Client: My target is a DUF4177 domain-containing protein from a Flavobacteriales bacterium, or possibly one domain of it: MGLGLGAITLLALRPSPQAATYQWKQFSTIESVVPAGLGRSRVITSGPDGQAIEKEMKNFYSIAGINFTNVALNDRTIVETITAYTADGWELFTVTTGVNSPAEDKGGTGIFITRYLFRKAV

My starting design is a nanobody, numbered sequentially along the chain: EVKLVESGGGLVQPGGSLRLSCAASGSISSFLEMGWYRQTPGKQRDLVADILNTGVAFYGDSVKGRFTISRDNTKNTVYLQMNSLKPEDTAVYYCYGEGSNRVYYWGQGTQVTVSS

A model of the two together, with the target as the first chain:
Amino acid sequence: MGLGLGAITLLALRPSPQAATYQWKQFSTIESVVPAGLGRSRVITSGPDGQAIEKEMKNFYSIAGINFTNVALNDRTIVETITAYTADGWELFTVTTGVNSPAEDKGGTGIFITRYLFRKAV
Amino acid sequence: EVKLVESGGGLVQPGGSLRLSCAASGSISSFLEMGWYRQTPGKQRDLVADILNTGVAFYGDSVKGRFTISRDNTKNTVYLQMNSLKPEDTAVYYCYGEGSNRVYYWGQGTQVTVSS
Repeated sequence: MGLGLGAITLLALRPSPQAATYQWKQFSTIESVVPAGLGRSRVITSGPDGQAIEKEMKNFYSIAGINFTNVALNDRTIVETITAYTADGWELFTVTTGVNSPAEDKGGTGIFITRYLFRKAV
Repeated sequence: EVKLVESGGGLVQPGGSLRLSCAASGSISSFLEMGWYRQTPGKQRDLVADILNTGVAFYGDSVKGRFTISRDNTKNTVYLQMNSLKPEDTAVYYCYGEGSNRVYYWGQGTQVTVSS
């Protein structure tokens, strides 16, 4: 019984999916909803050697309340980052949002994490 | 095959200015982003500035308002204008660039010394 040959033949006859193999890349935004401009909003990427790079974004609130100019500037930063990635051949695959809420007794305080996941066929 | 070469470091008095340059040598089509880290002995590496191929720039908190990053995509060169230098800016400054397929390139570093 050619069990060894049969095993090799069976492996050869079970083709892997021939879909493209992908490289993956991500950036994240952390956006805090803290009044009076006290938030620490950031774009986070994985830089050289895997060390996180924290890049400043604008906070949505100022002392005068919601700062719509800052909202628009953050939107532009996000669009420009997506544009930079797609210009380098990355395709936006999915966007996910989660919440980190560290203060249970502080209503209206939260930190949103949005992850922008990209892929590139190899 | 590709090397990043820094220049422009040196000794300067507090309050002074320096301009760093980092040019890619070798064959490469583009960088997604380029930037600068700095490191002092015994400390973790600090992000100084980062710039995307679109021209969007980011700065570390300690240098914001004093340093300006720019790039020339046709020369694959990044620049760091450092104004109002402080002794705390003393470090080795490393250029980096991310090319296609998440390949990272580093320079050898250039020393910046701010001494009163």

Where is the site?

Consultant: It spans a helical stretch of the target, from T77 to D88, and strand residues including K25, T45 to P48, Q51, I53 and K55. The nanobody's CDR1 and CDR2 meet the helix, while its framework and CDR3 lie over the strands. All structures and binding outcomes here are computational estimates, and none has been measured.

Client: What does R102G do in CDR3?

Consultant: This mutant is expected to be a stronger binder and becomes the best design so far. Arginine hydrogen-bonds to the backbone of the target's W24 and rests against K25 and W90, whereas glycine makes no lasting contact. Elsewhere, the binder's S30 and T54 gain hydrogen bonds, and its D61 is no longer near the target's like-charged E56. Removing a bulky, positive side chain beside a lysine may let the nanobody settle better.

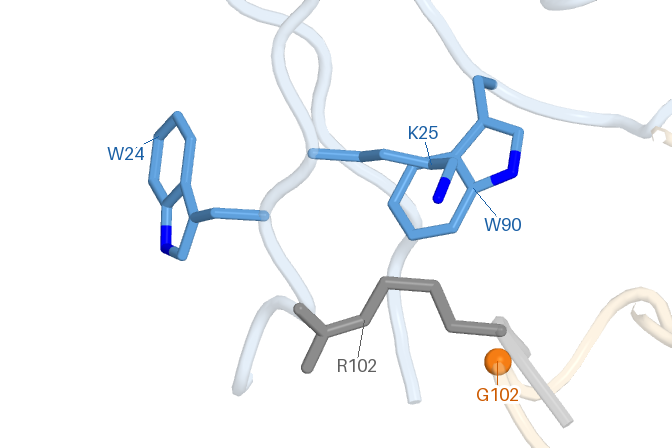
R102G beside the target's W24, K25 and W90, with the old side chain gray, the new one orange and target residues blue. Here and below, any dashes link polar atoms that lie close in one sampled model; the text goes by what most predictions agree on, which may be fewer bonds.

Client: On that design, what about E33V in CDR1?

Consultant: Expect a weaker binder, so E33 stays. Glutamate hydrogen-bonds to the target's T45 and forms a salt bridge with K55. Valine, short and nonpolar, can do neither, and the binder's R45 also loses its salt bridge to the target's D49.

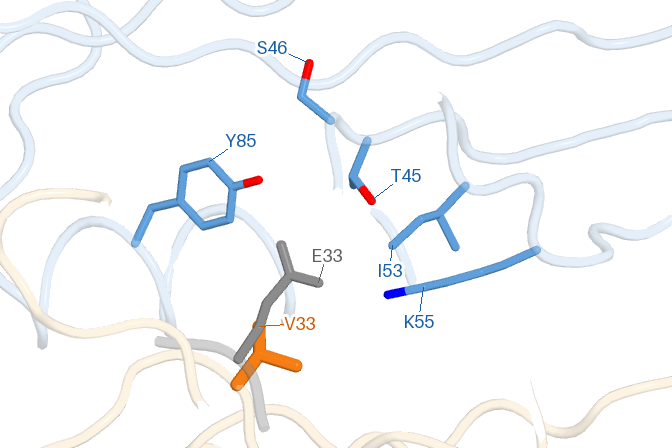
E33V with the target's T45, S46, I53 and K55.

Client: And V56G in CDR2?

Consultant: The mutant is expected to be a much weaker binder and is dropped. Valine lies against the target's K55, but with glycine no reliable complex is predicted. Lost packing and a looser loop could both contribute.

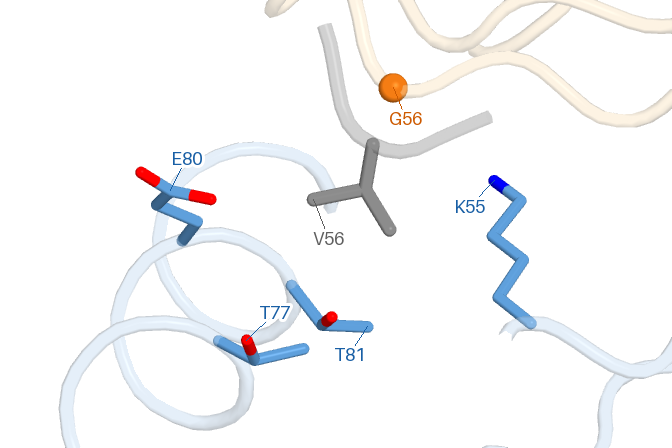
V56G with the target's K55, T77, E80 and T81.

Client: How does S30G fare in CDR1?

Consultant: It is expected to be a stronger binder, and S30G joins R102G in the best design so far. Serine hydrogen-bonds to the target's D88, which glycine only grazes. Losing a bond doesn't explain a gain; perhaps glycine permits a more favorable loop shape.

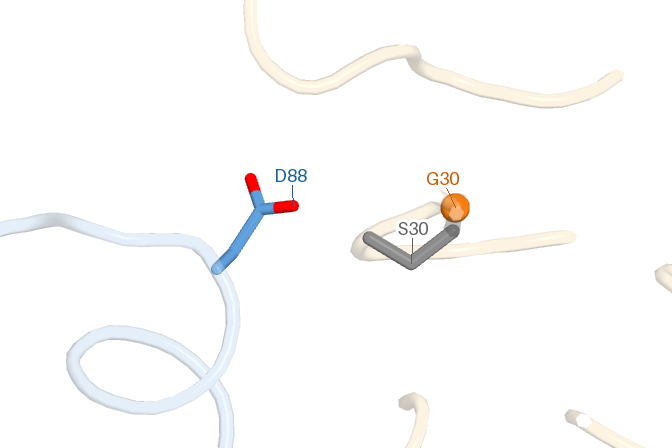
S30G next to the target's D88.

Client: What if that glycine becomes isoleucine, G30I?

Consultant: The prediction is a weaker binder, so glycine remains. Both residues only brush the target's D88, leaving the contacts uninformative. A branched side chain may restrict the loop while adding no useful packing.

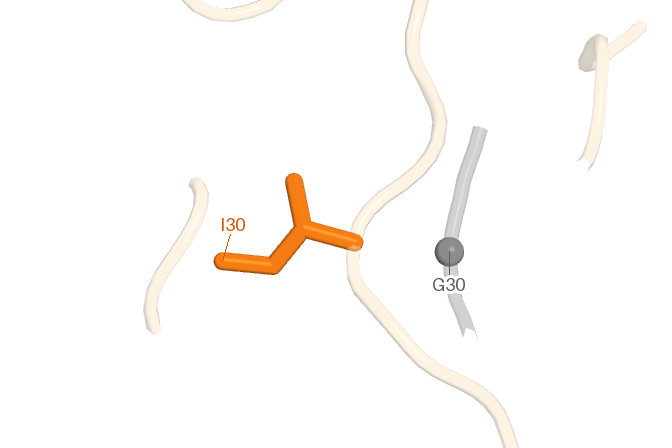
G30I, with no target residue close enough to be drawn.

Client: What comes of F58Y in CDR2?

Consultant: It is expected to bind about as well, and F58 is retained. Either ring sits against the target's I53 and E54, and tyrosine's hydroxyl adds no new interaction.

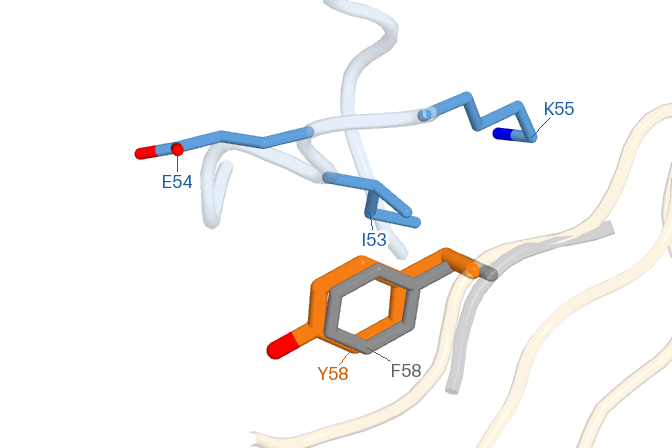
F58Y with the target's I53, E54 and K55.

Client: And L52V, in the same loop?

Consultant: That is expected to be a far weaker binder, so leucine stays. It fits against the target's K55, T81 and A84, linking strand and helix. With valine the model finds no convincing placement for the nanobody, possibly because the shorter side chain cannot span that space.

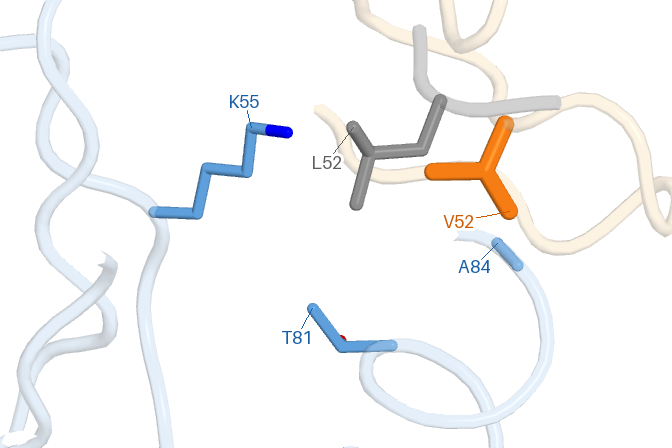
L52V with the target's K55, T81 and A84.

Client: What about S100V in CDR3?

Consultant: A much weaker binder is expected, and the replacement is set aside. Serine's backbone hydrogen-bonds to the target's K120, while the valine mutant has no dependable bound structure. Valine has the same backbone atoms, so its branching may disturb the loop that presents them.

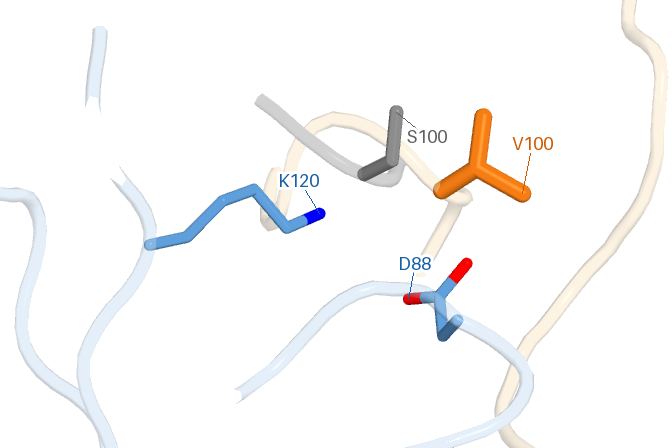
S100V with the target's D88 and K120.

Client: Back in CDR2, what does L52I do?

Consultant: This too is expected to be a far weaker binder, and L52 is kept. Leucine's contacts with the target's K55, T81 and A84 give way to an uncertain complex. Isoleucine matches leucine in size but, like valine, branches next to the backbone, which suggests that shape matters here beyond hydrophobicity.

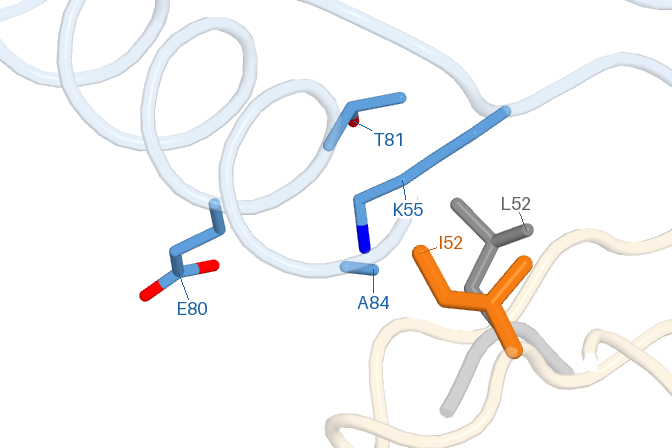
L52I with the target's K55, E80, T81 and A84.

Client: How about G99V in CDR3?

Consultant: Predictions make it a much weaker binder, so G99 stays. Glycine skims the target's D88, and valine finds no stable partner. The binder's D50 and F58 gain some packing, but its E33 loses the hydrogen bond to the target's T45, and its Y37 loses hold of P48 and Q51. Added bulk may distort CDR3 and shift the whole nanobody.

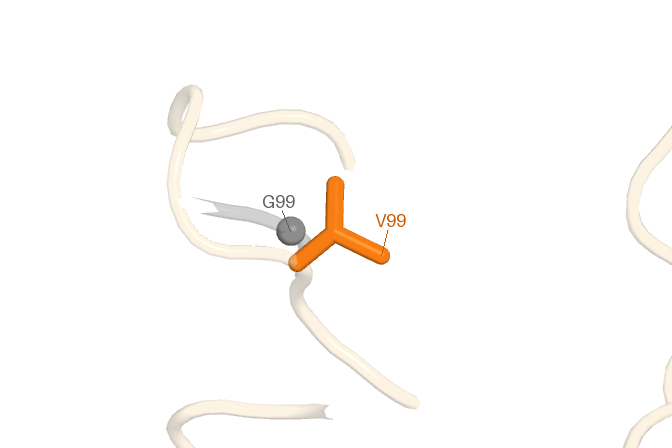
G99V, with no target residue near enough to show.

Client: What happens with E33R in CDR1?

Consultant: The mutant is expected to be a stronger binder, making R102G, S30G and E33R the best design so far. Arginine keeps the hydrogen bond to the target's T45 and trades the K55 salt bridge for a hydrogen bond to the S46 backbone. The binder's D50 and L52 also lose contact with K55, but its A57 gains a backbone hydrogen bond there, and its Y37 and F58 add packing. Since valine did worse than glutamate, polar reach seems more important here than negative charge.

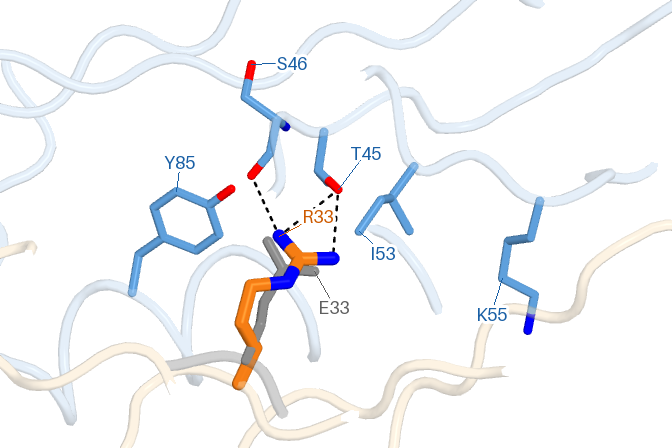
E33R with the target's T45, S46, I53 and K55.

Client: On that background, what about N53F in CDR2?

Consultant: It is expected to be a weaker binder, so N53 remains. Asparagine touches the target's A84 and hydrogen-bonds to its backbone. Phenylalanine covers A84 and A87 but cannot make that bond, and the binder's A57 loses its bond to the target's K55. The extra nonpolar contact apparently doesn't compensate.

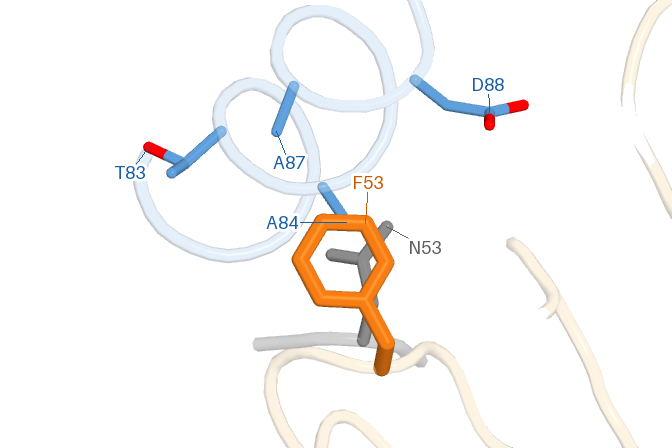
N53F with the target's T83, A84, A87 and D88.

Client: And next door, T54V?

Consultant: Expected binding is essentially unchanged, and threonine is kept. Similarly shaped valine preserves the packing on the target's E80, T83 and A84 but gives up the hydrogen bond to the E80 backbone. Fit appears to count for more than that bond.

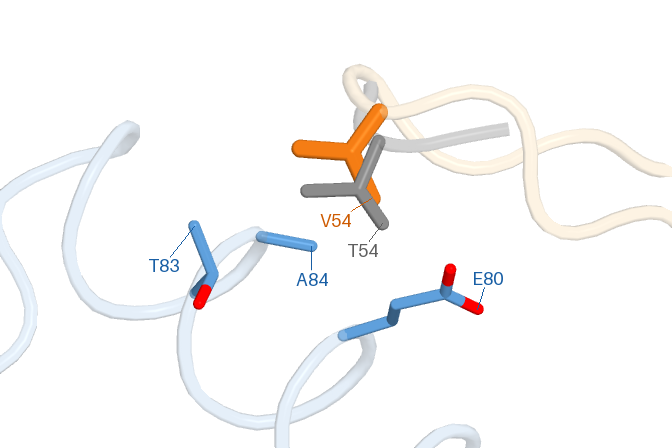
T54V with the target's E80, T83 and A84.

Client: What does R33I do in CDR1?

Consultant: Expect a far weaker binder; arginine stays. Its hydrogen bonds to the target's T45 and S46 vanish, and isoleucine scarcely reaches K55. The binder's Y37 also lets go of the target's Q51, although its S100 gains a bond to D88. As with valine, a branched nonpolar residue seems ill suited to these polar partners.

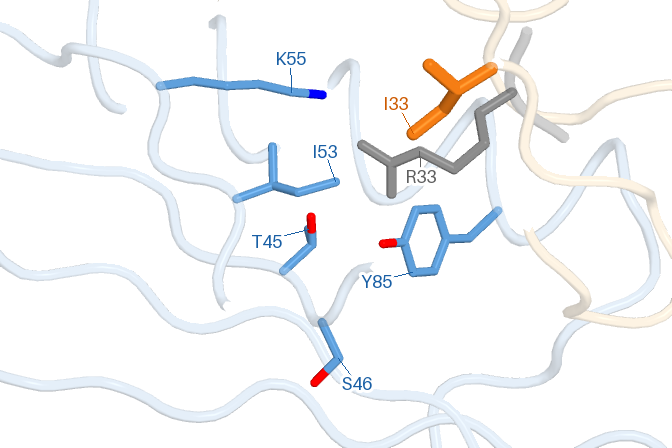
R33I with the target's T45, S46, I53 and K55.

Client: How does E98N fare in CDR3?

Consultant: It is expected to be neither stronger nor weaker as a binder, so E98 is retained. The salt bridge with the target's K25 becomes a hydrogen bond, and the binder's S100 gains one to the target's D88. A neutral polar partner for that lysine seems sufficient.

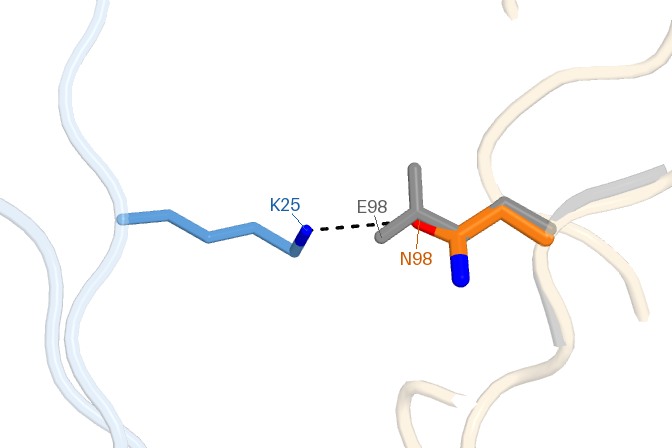
E98N beside the target's K25.

Client: And V56A in CDR2?

Consultant: A weaker binder is expected, and valine stays. In this design it leans on the target's E80, whereas alanine makes only glancing contact with E80 and K55. The binder's T54 also loses its hydrogen bond to the E80 backbone. Together with the glycine result, this suggests the position needs some bulk.

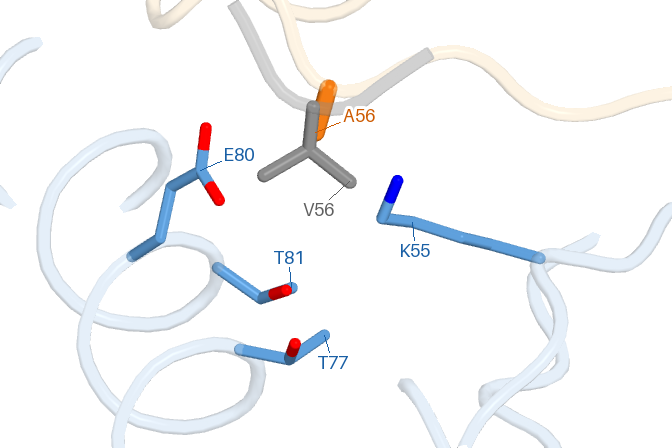
V56A with the target's K55, T77, E80 and T81.

Client: Which design is best overall?

Consultant: The one carrying S30G, E33R and R102G. It is expected to be a much stronger binder than the start, and its interface is predicted with confidence.

Its sequence is: EVKLVESGGGLVQPGGSLRLSCAASGSISGFLRMGWYRQTPGKQRDLVADILNTGVAFYGDSVKGRFTISRDNTKNTVYLQMNSLKPEDTAVYYCYGEGSNGVYYWGQGTQVTVSS

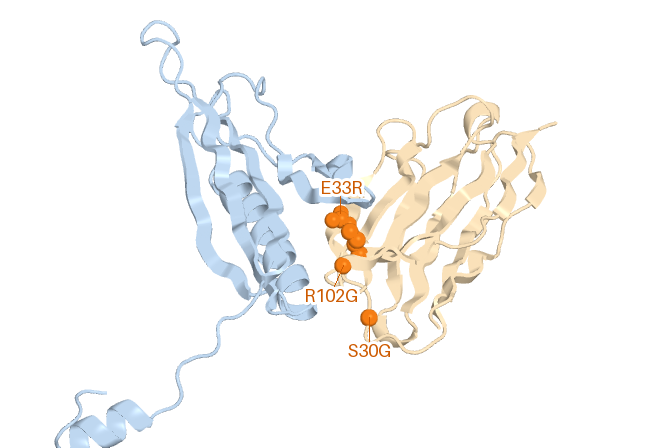
The final complex, with the target pale blue, the binder pale orange and side chains that differ from the start as orange spheres.

Client: So what does this target want from a binder?

Consultant: Against the target's helix, the predictions favor a closely fitted CDR2: leucine at 52, valine's bulk at 56, a hydrogen-bonding asparagine at 53, and threonine or valine at 54. Against the strands, they favor arginine at binder position 33 to reach the target's T45 and S46, an aromatic ring at 58, and a polar partner at 98 for the target's K25. The binder's L32 on the helix, and its Y37, Y96, Y104 and W106 around the target's P48, also carry the modelled interface, though none was varied.

Glycine is favored at binder positions 30, 99 and 102, and serine at 100. The predictions argue against valine or isoleucine at 33 and 52, isoleucine at 30, valine at 99 or 100, phenylalanine at 53, and shrinking 56.